# Questions at the interface of a nanobody and dihydroorotate dehydrogenase

The target is dihydroorotate dehydrogenase: MHATVYKIAPEALWRTAEAEGRFDGAPIDHADGFIHFSTREQAIETAKRHFAGQTGLLLIAVDAGQLGEKLVFEPSRGGALFPHLYGPMALSAVKWVKPLPLDDDGLHQFPDMEP

The starting nanobody, numbered sequentially rather than by an antibody scheme: QVQLQESGGGLVQPGSSLRLSCAASGFTESIPAMAWVRQAPGKGPEWVSSIVEKTGWLWYATSVKGRFSISRDNPSKTLYLQMNSLRPEDSAVYYCARRPSSLFDDSIDYRGQGTQVTVSS

Every structure and binding verdict here is a prediction from modelling, not a measurement.

## The CDR3 loop and its surroundings

Is the binder variant with S to P at position 101 and S to L at position 107 expected to gain or lose affinity?

Result: Expected to lose it. Binder S101 rests against target I28 and hydrogen-bonds through its backbone to target D32. Proline, which lacks a backbone NH, keeps neither contact, and binder P100 leaves target A31. The new leucine settles against target P75 and S76, apparently without compensating.

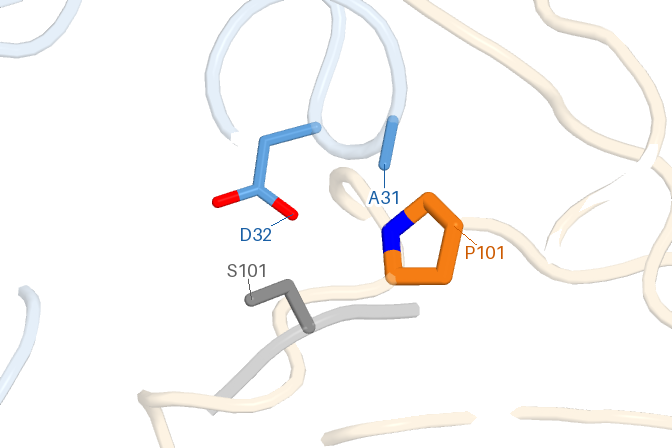
S to P at position 101 near target A31 and D32, with the old side chain overlaid in gray, the new one orange and target residues blue. The close-ups each come from a single predicted structure, whose polar contacts are dashed; a bond that most other predictions lack is treated as absent in the text.

Are P to L at position 100 and S to A at position 101 a help, a hindrance or neither?

Result: A predicted hindrance. The proline sits against target A31 and D32, whereas both replacements only graze the target. The pose shifts: binder W59 gains a hydrogen bond to target H30, while binder R99 trades its bonds with target E74 and P75 for a salt bridge to target D32.

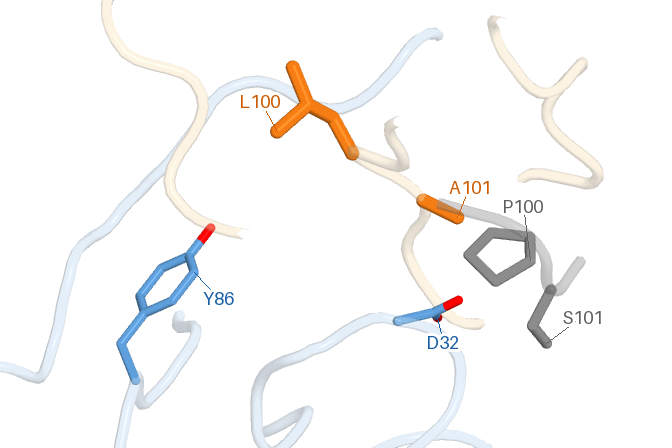
P to L at position 100 and S to A at position 101, with target D32 and Y86.

What is the expected affinity change for R to H at position 99?

Result: A decrease. The arginine lies against target F34, forms a salt bridge with target E74 and hydrogen-bonds to the backbone of target P75. Histidine keeps only the F34 contact, probably because it is shorter and mostly uncharged.

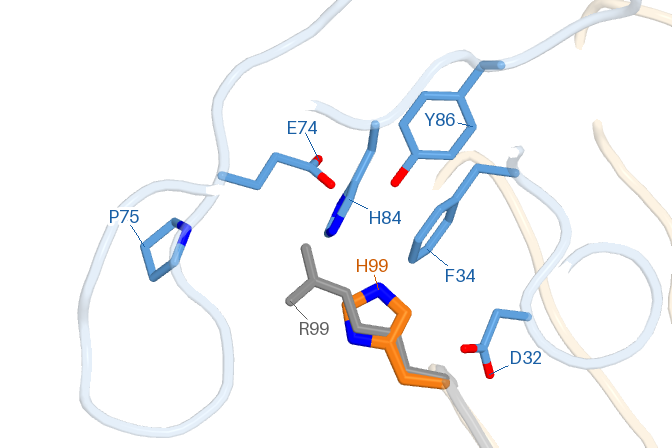
R to H at position 99, with target F34, E74 and P75.

Hypothetically, would S to D at position 30 with R to K at position 99 strengthen or weaken this nanobody's hold on the target?

Result: Weaken it greatly, by prediction. No reliable binding pose emerges. Binder S30, in CDR1, has no stable contact to lose, and lysine keeps arginine's charge but not its flat, hydrogen-bonding guanidinium group. That may matter, though the new aspartate could also contribute.

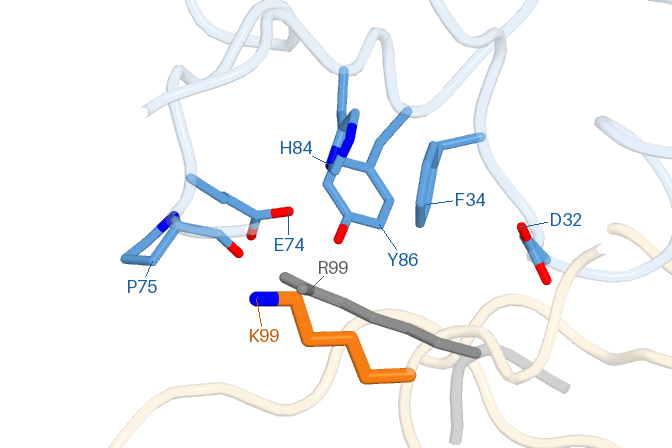
R to K at position 99, overlaid on the baseline pose near target F34, E74 and P75.

How does binding shift, if at all, with S to K at position 50 and S to F at position 101?

Result: Predicted binding shifts sharply downward, and the binder cannot be placed with confidence. Binder S50, in CDR2, normally hydrogen-bonds to the backbone of target H30 and A31. Both serines sit close to the target, so either larger replacement could crowd it.

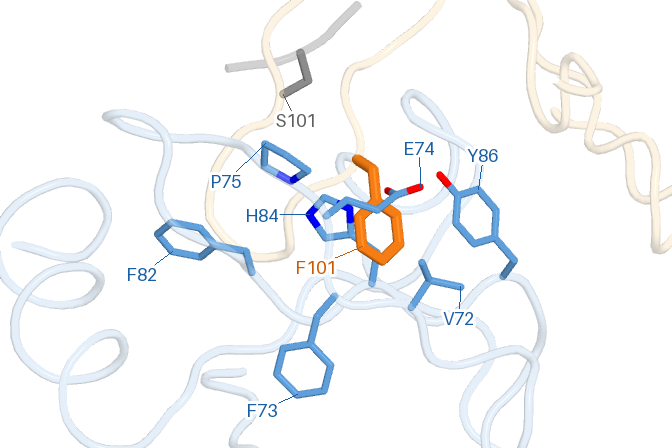
S to F at position 101, overlaid on the baseline pose near target E74, F82 and H84.

Relative to the baseline, still the starting design, does P to Y at position 100 bind more tightly or more loosely?

Result: Neither; predicted affinity is about the same, and the edit is not kept. Tyrosine retains target A31, bonds through its backbone to target D32 and takes over target I28 from binder S101. Binder V52 also reaches target Y86. Proline thus seems replaceable when this helix stays covered.

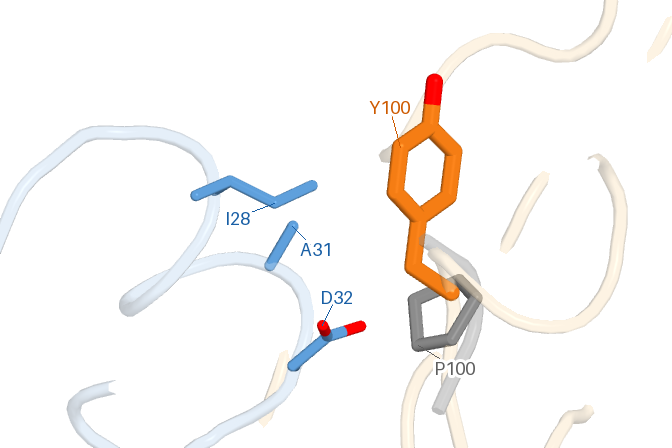
P to Y at position 100, with target I28, A31 and D32.

## The CDR2 face and its neighbours

Is W to H at position 59 expected to enhance or reduce affinity?

Result: Expected to enhance it, and this variant becomes the baseline. Tryptophan simply leans on target D24 and H30. The smaller, more polar histidine keeps the H30 contact and hydrogen-bonds to D24. Neighbouring binder W57, perhaps given room to settle, gains its own bond to target D24 and contacts with target F34 and Y86.

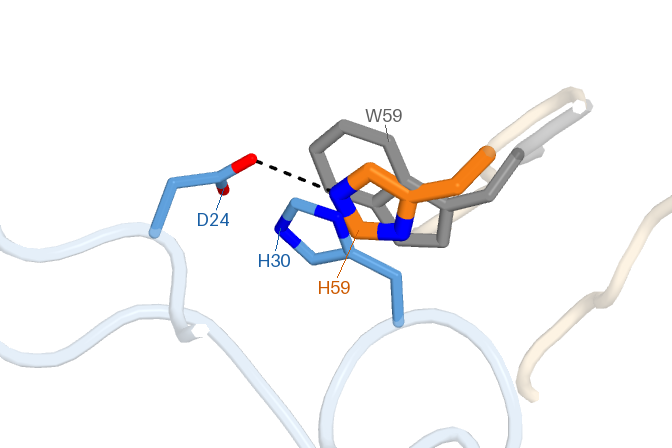
W to H at position 59, with target D24 and H30.

What is the verdict on W to H at position 57: help, hindrance or neither?

Result: A large predicted hindrance, leaving no dependable pose. Besides bonding to target D24, this tryptophan spans target G33 to I35 and Y86 to P88. Histidine's single ring is probably too small to bridge those loops.

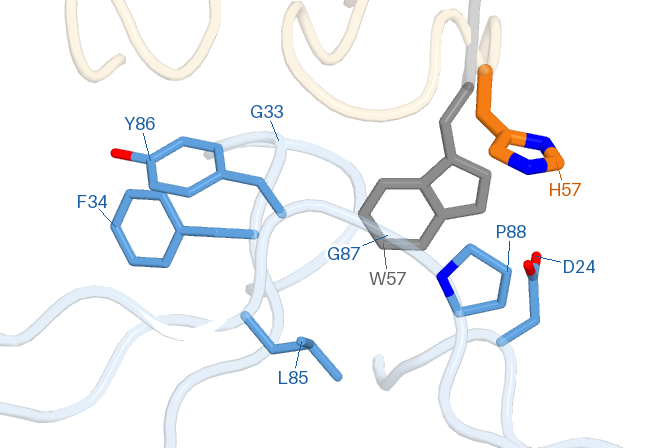
W to H at position 57, overlaid on the baseline pose near target D24, G33 and Y86.

What affinity change is expected from P to N at position 32 with V to I at position 52?

Result: A large decrease. Asparagine still meets target Y86, and isoleucine still meets target G33. Binder W57 loses target F34, but the contacts do not explain so large a drop.

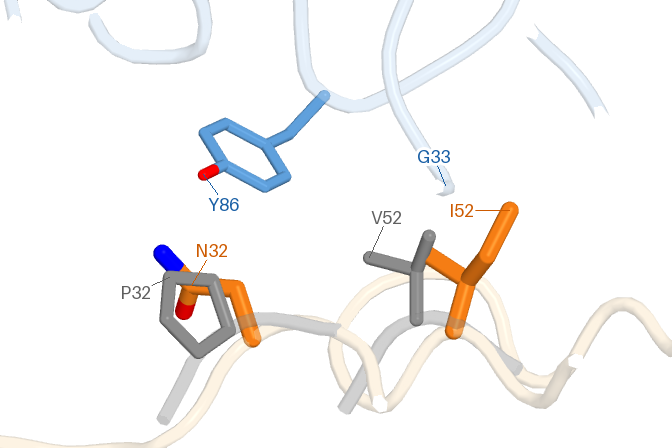
P to N at position 32 and V to I at position 52, with target G33 and Y86.

Would H to W at position 59 with P to L at position 100 yield a stronger or a weaker binder?

Result: A far weaker one in the model, with no convincing pose. Restoring tryptophan removes the histidine that bonds to target D24, while leucine replaces the proline seated on target A31 and D32. Both edits plausibly contribute.

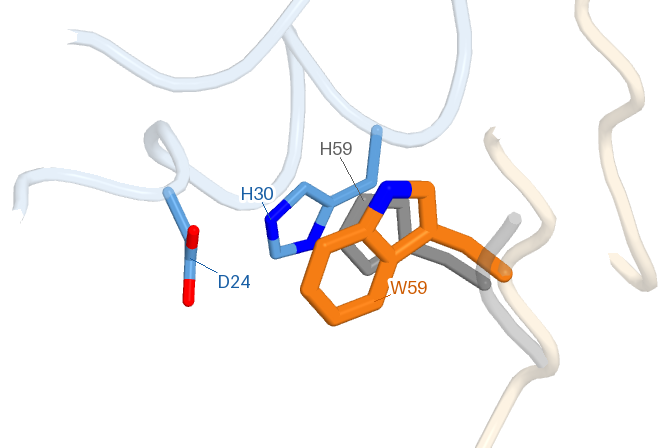
H to W at position 59, with target D24 and H30.

## The CDR3 and CDR1 loops

Does binding shift with D to E at position 105?

Result: Predicted binding hardly shifts, and the baseline stays. The aspartate has no lasting target contact, and the longer glutamate only brushes target R77.

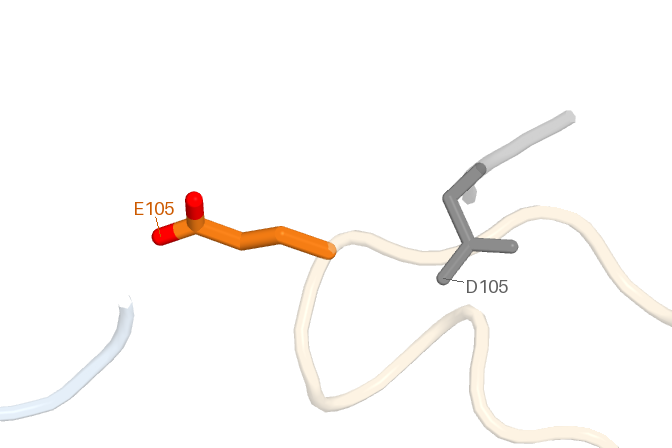
D to E at position 105, with no target residue close enough to draw.

Is the variant with P to N at position 100 and S to F at position 107 tighter or looser than the baseline?

Result: Predicted to be looser. Asparagine gives up target A31 and D32, and phenylalanine, like the serine before it, finds no steady partner. Binder P32, V52 and R99 lose target Y86, G33 and F34, respectively. New contacts from binder I31 to target Y86 and binder H59 to target H30 apparently fall short of repaying this.

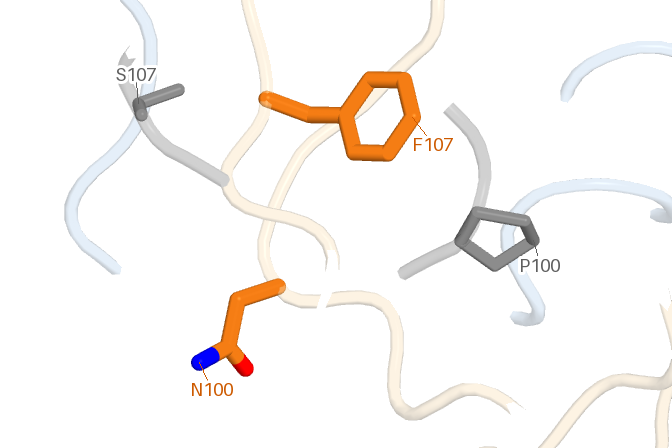
P to N at position 100 and S to F at position 107, with no target residue close enough to draw.

Are P to F at position 32 and R to I at position 99 expected to enhance or reduce affinity?

Result: Expected to reduce it greatly, with no trustworthy pose. Isoleucine cannot reproduce arginine's polar bonds to target E74 and P75. Phenylalanine also adds bulk beside target Y86, so the cause cannot be pinned on one edit.

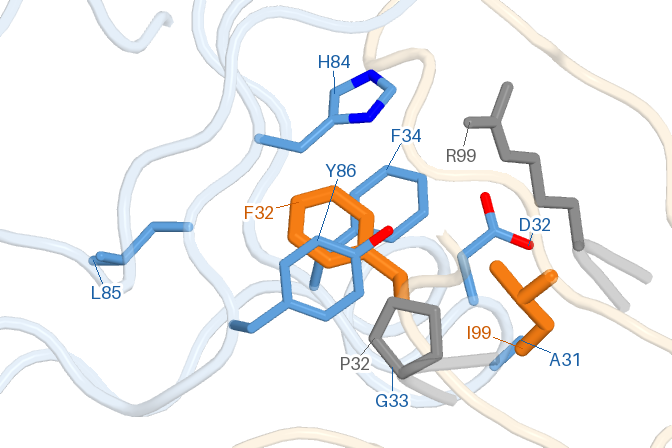
P to F at position 32 and R to I at position 99, overlaid on the baseline pose near target F34 and Y86.

Do P to K at position 32 and A to V at position 33 help, hinder or do neither?

Result: They are predicted to hinder. Valine keeps alanine's contacts with target G33 and Y86. Lysine stays on Y86 and forms a salt bridge with target E74, but binder R99 loses its bonds to target E74 and P75, and binder P100 leaves target A31. The two positive side chains may be competing for one carboxylate.

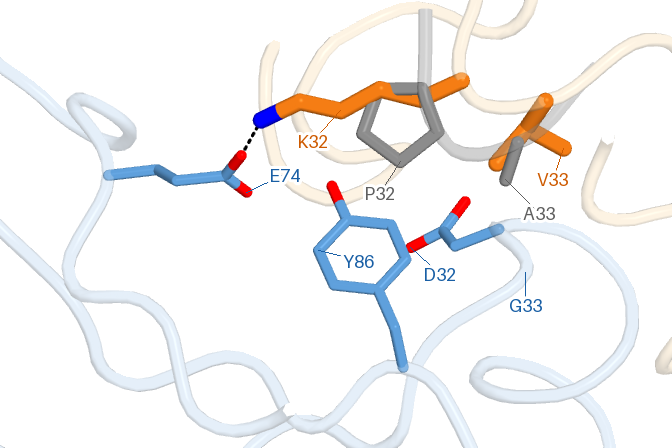
P to K at position 32 and A to V at position 33, with target G33, E74 and Y86.

What is the expected affinity change for P to I at position 32 with D to E at position 105?

Result: An increase, and both edits join the baseline. Isoleucine only skims target Y86, which binder I31 now lies against. Where aspartate had no steady partner, glutamate nestles among target H36, S76, F82 and H84. It hydrogen-bonds to H36, S76 and H84, and its backbone bonds to target S76 and R77. The same glutamate does little alone, so the CDR1 edit may help it reach this site, although that edit is never tested by itself.

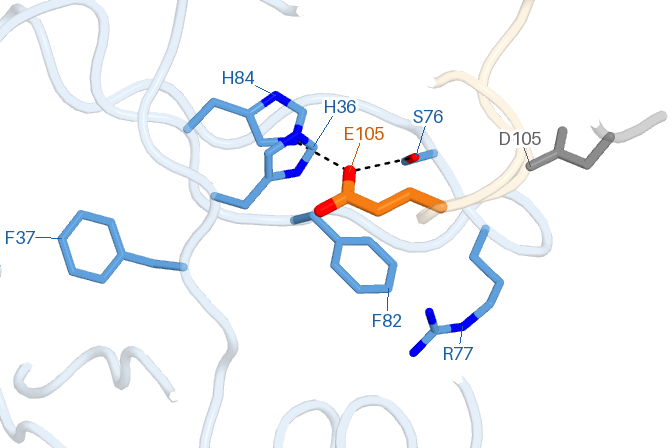
D to E at position 105, with target H36, S76, R77, F82 and H84.

## Across CDR2 and CDR3

Would H to W at position 59 with F to P at position 104 improve or worsen binding?

Result: Predicted binding worsens greatly, and the pose becomes uncertain. In the baseline, binder F104 fits against target I28, H36 and H50, with a backbone hydrogen bond to H50. Proline offers neither an aromatic ring nor a backbone NH, and the other edit again removes histidine's bond to target D24.

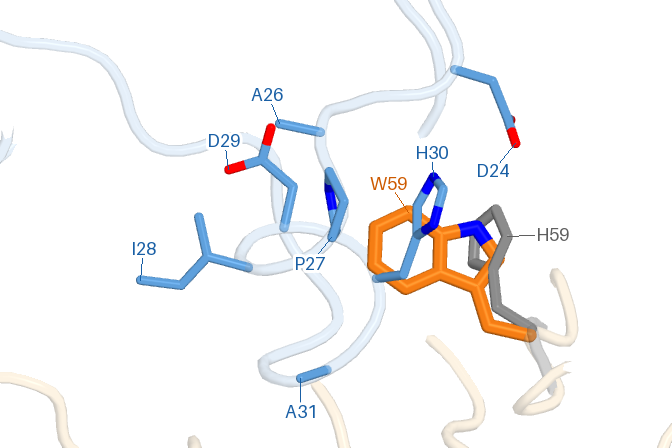
H to W at position 59, overlaid on the baseline pose near target D24 and H30.

Which way, if any, does binding shift with W to Q at position 57 and R to H at position 99?

Result: Steeply downward in the prediction, with no credible pose. The variant removes both the broad ring covering the target's loops and the arginine paired with target E74. This agrees with the earlier single edits at these positions.

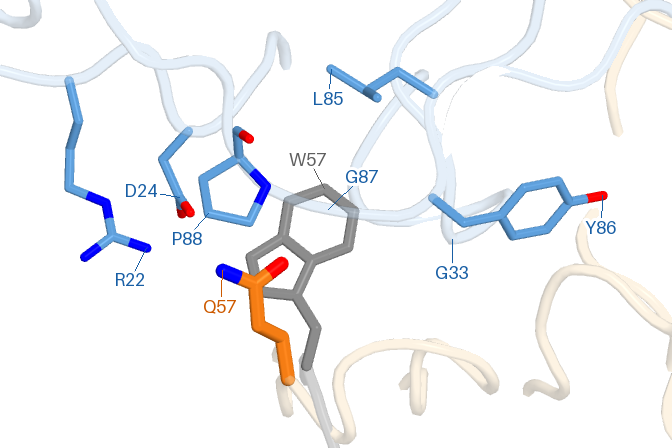
W to Q at position 57, overlaid on the baseline pose near target D24, G33 and Y86.

Compared with the baseline, do P to L at position 100 and F to I at position 104 give tighter or looser binding?

Result: Looser, as modelled. Neither replacement holds a stable contact, and binder S101 loses target I28 and D32. Both new side chains are hydrophobic, which suggests that shape and loop conformation matter here too.

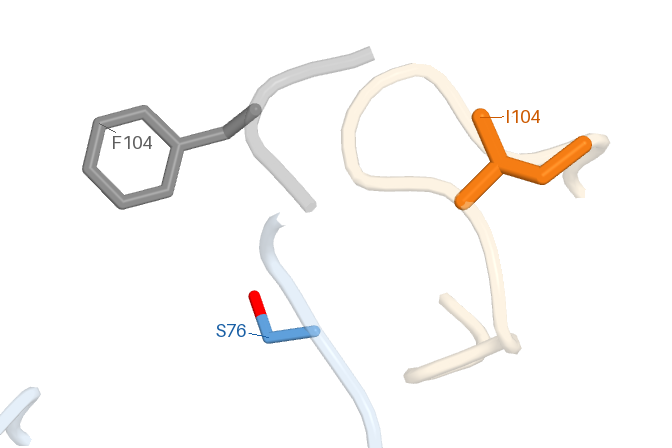
F to I at position 104, with target S76.

## The whole interface

Which design comes out best?

It carries P to I at position 32, W to H at position 59 and D to E at position 105. It is predicted to bind far better than the start, with a confidently modelled interface.

Its sequence: QVQLQESGGGLVQPGSSLRLSCAASGFTESIIAMAWVRQAPGKGPEWVSSIVEKTGWLHYATSVKGRFSISRDNPSKTLYLQMNSLRPEDSAVYYCARRPSSLFEDSIDYRGQGTQVTVSS

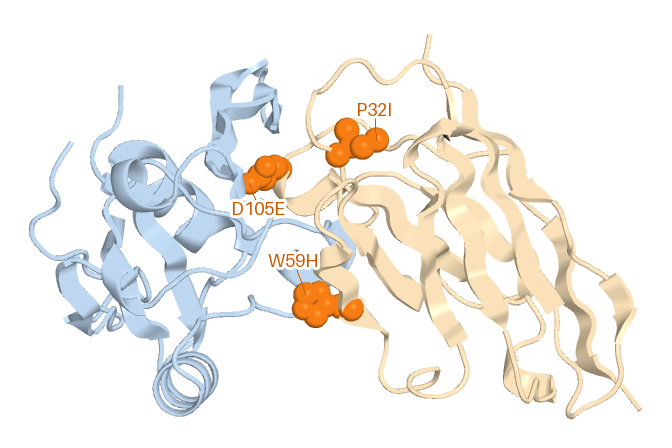
The final complex, with the target pale blue, the binder pale orange and side chains that differ from the start as orange spheres.

What does this target want from a binder?

In CDR2, the predictions favor a broad tryptophan at position 57, covering the target loops around G33 and Y86, beside a smaller histidine at 59, with both bonding to target D24. Binder S50 and framework W47 hold target H30 and A31. Binder A33 and V52 supply compact nonpolar surfaces for target G33 and Y86, with binder I31 also on Y86.

In CDR3, they favor arginine at 99 for target E74 and P75, and residues at 100 and 101 that stay against target I28, A31 and D32: proline or tyrosine, then serine. Phenylalanine at 104 meets target I28, H36 and H50. Glutamate at 105, when accompanied by isoleucine at 32, bonds to target H36, S76 and H84.

The predictions disfavor replacing binder W57 or R99. On the less certain evidence of paired edits, they also disfavor leucine or asparagine at 100, replacing the serines at 50 and 101, losing the ring at 104, asparagine at 32 with isoleucine at 52, and a lysine at 32 that could compete for target E74.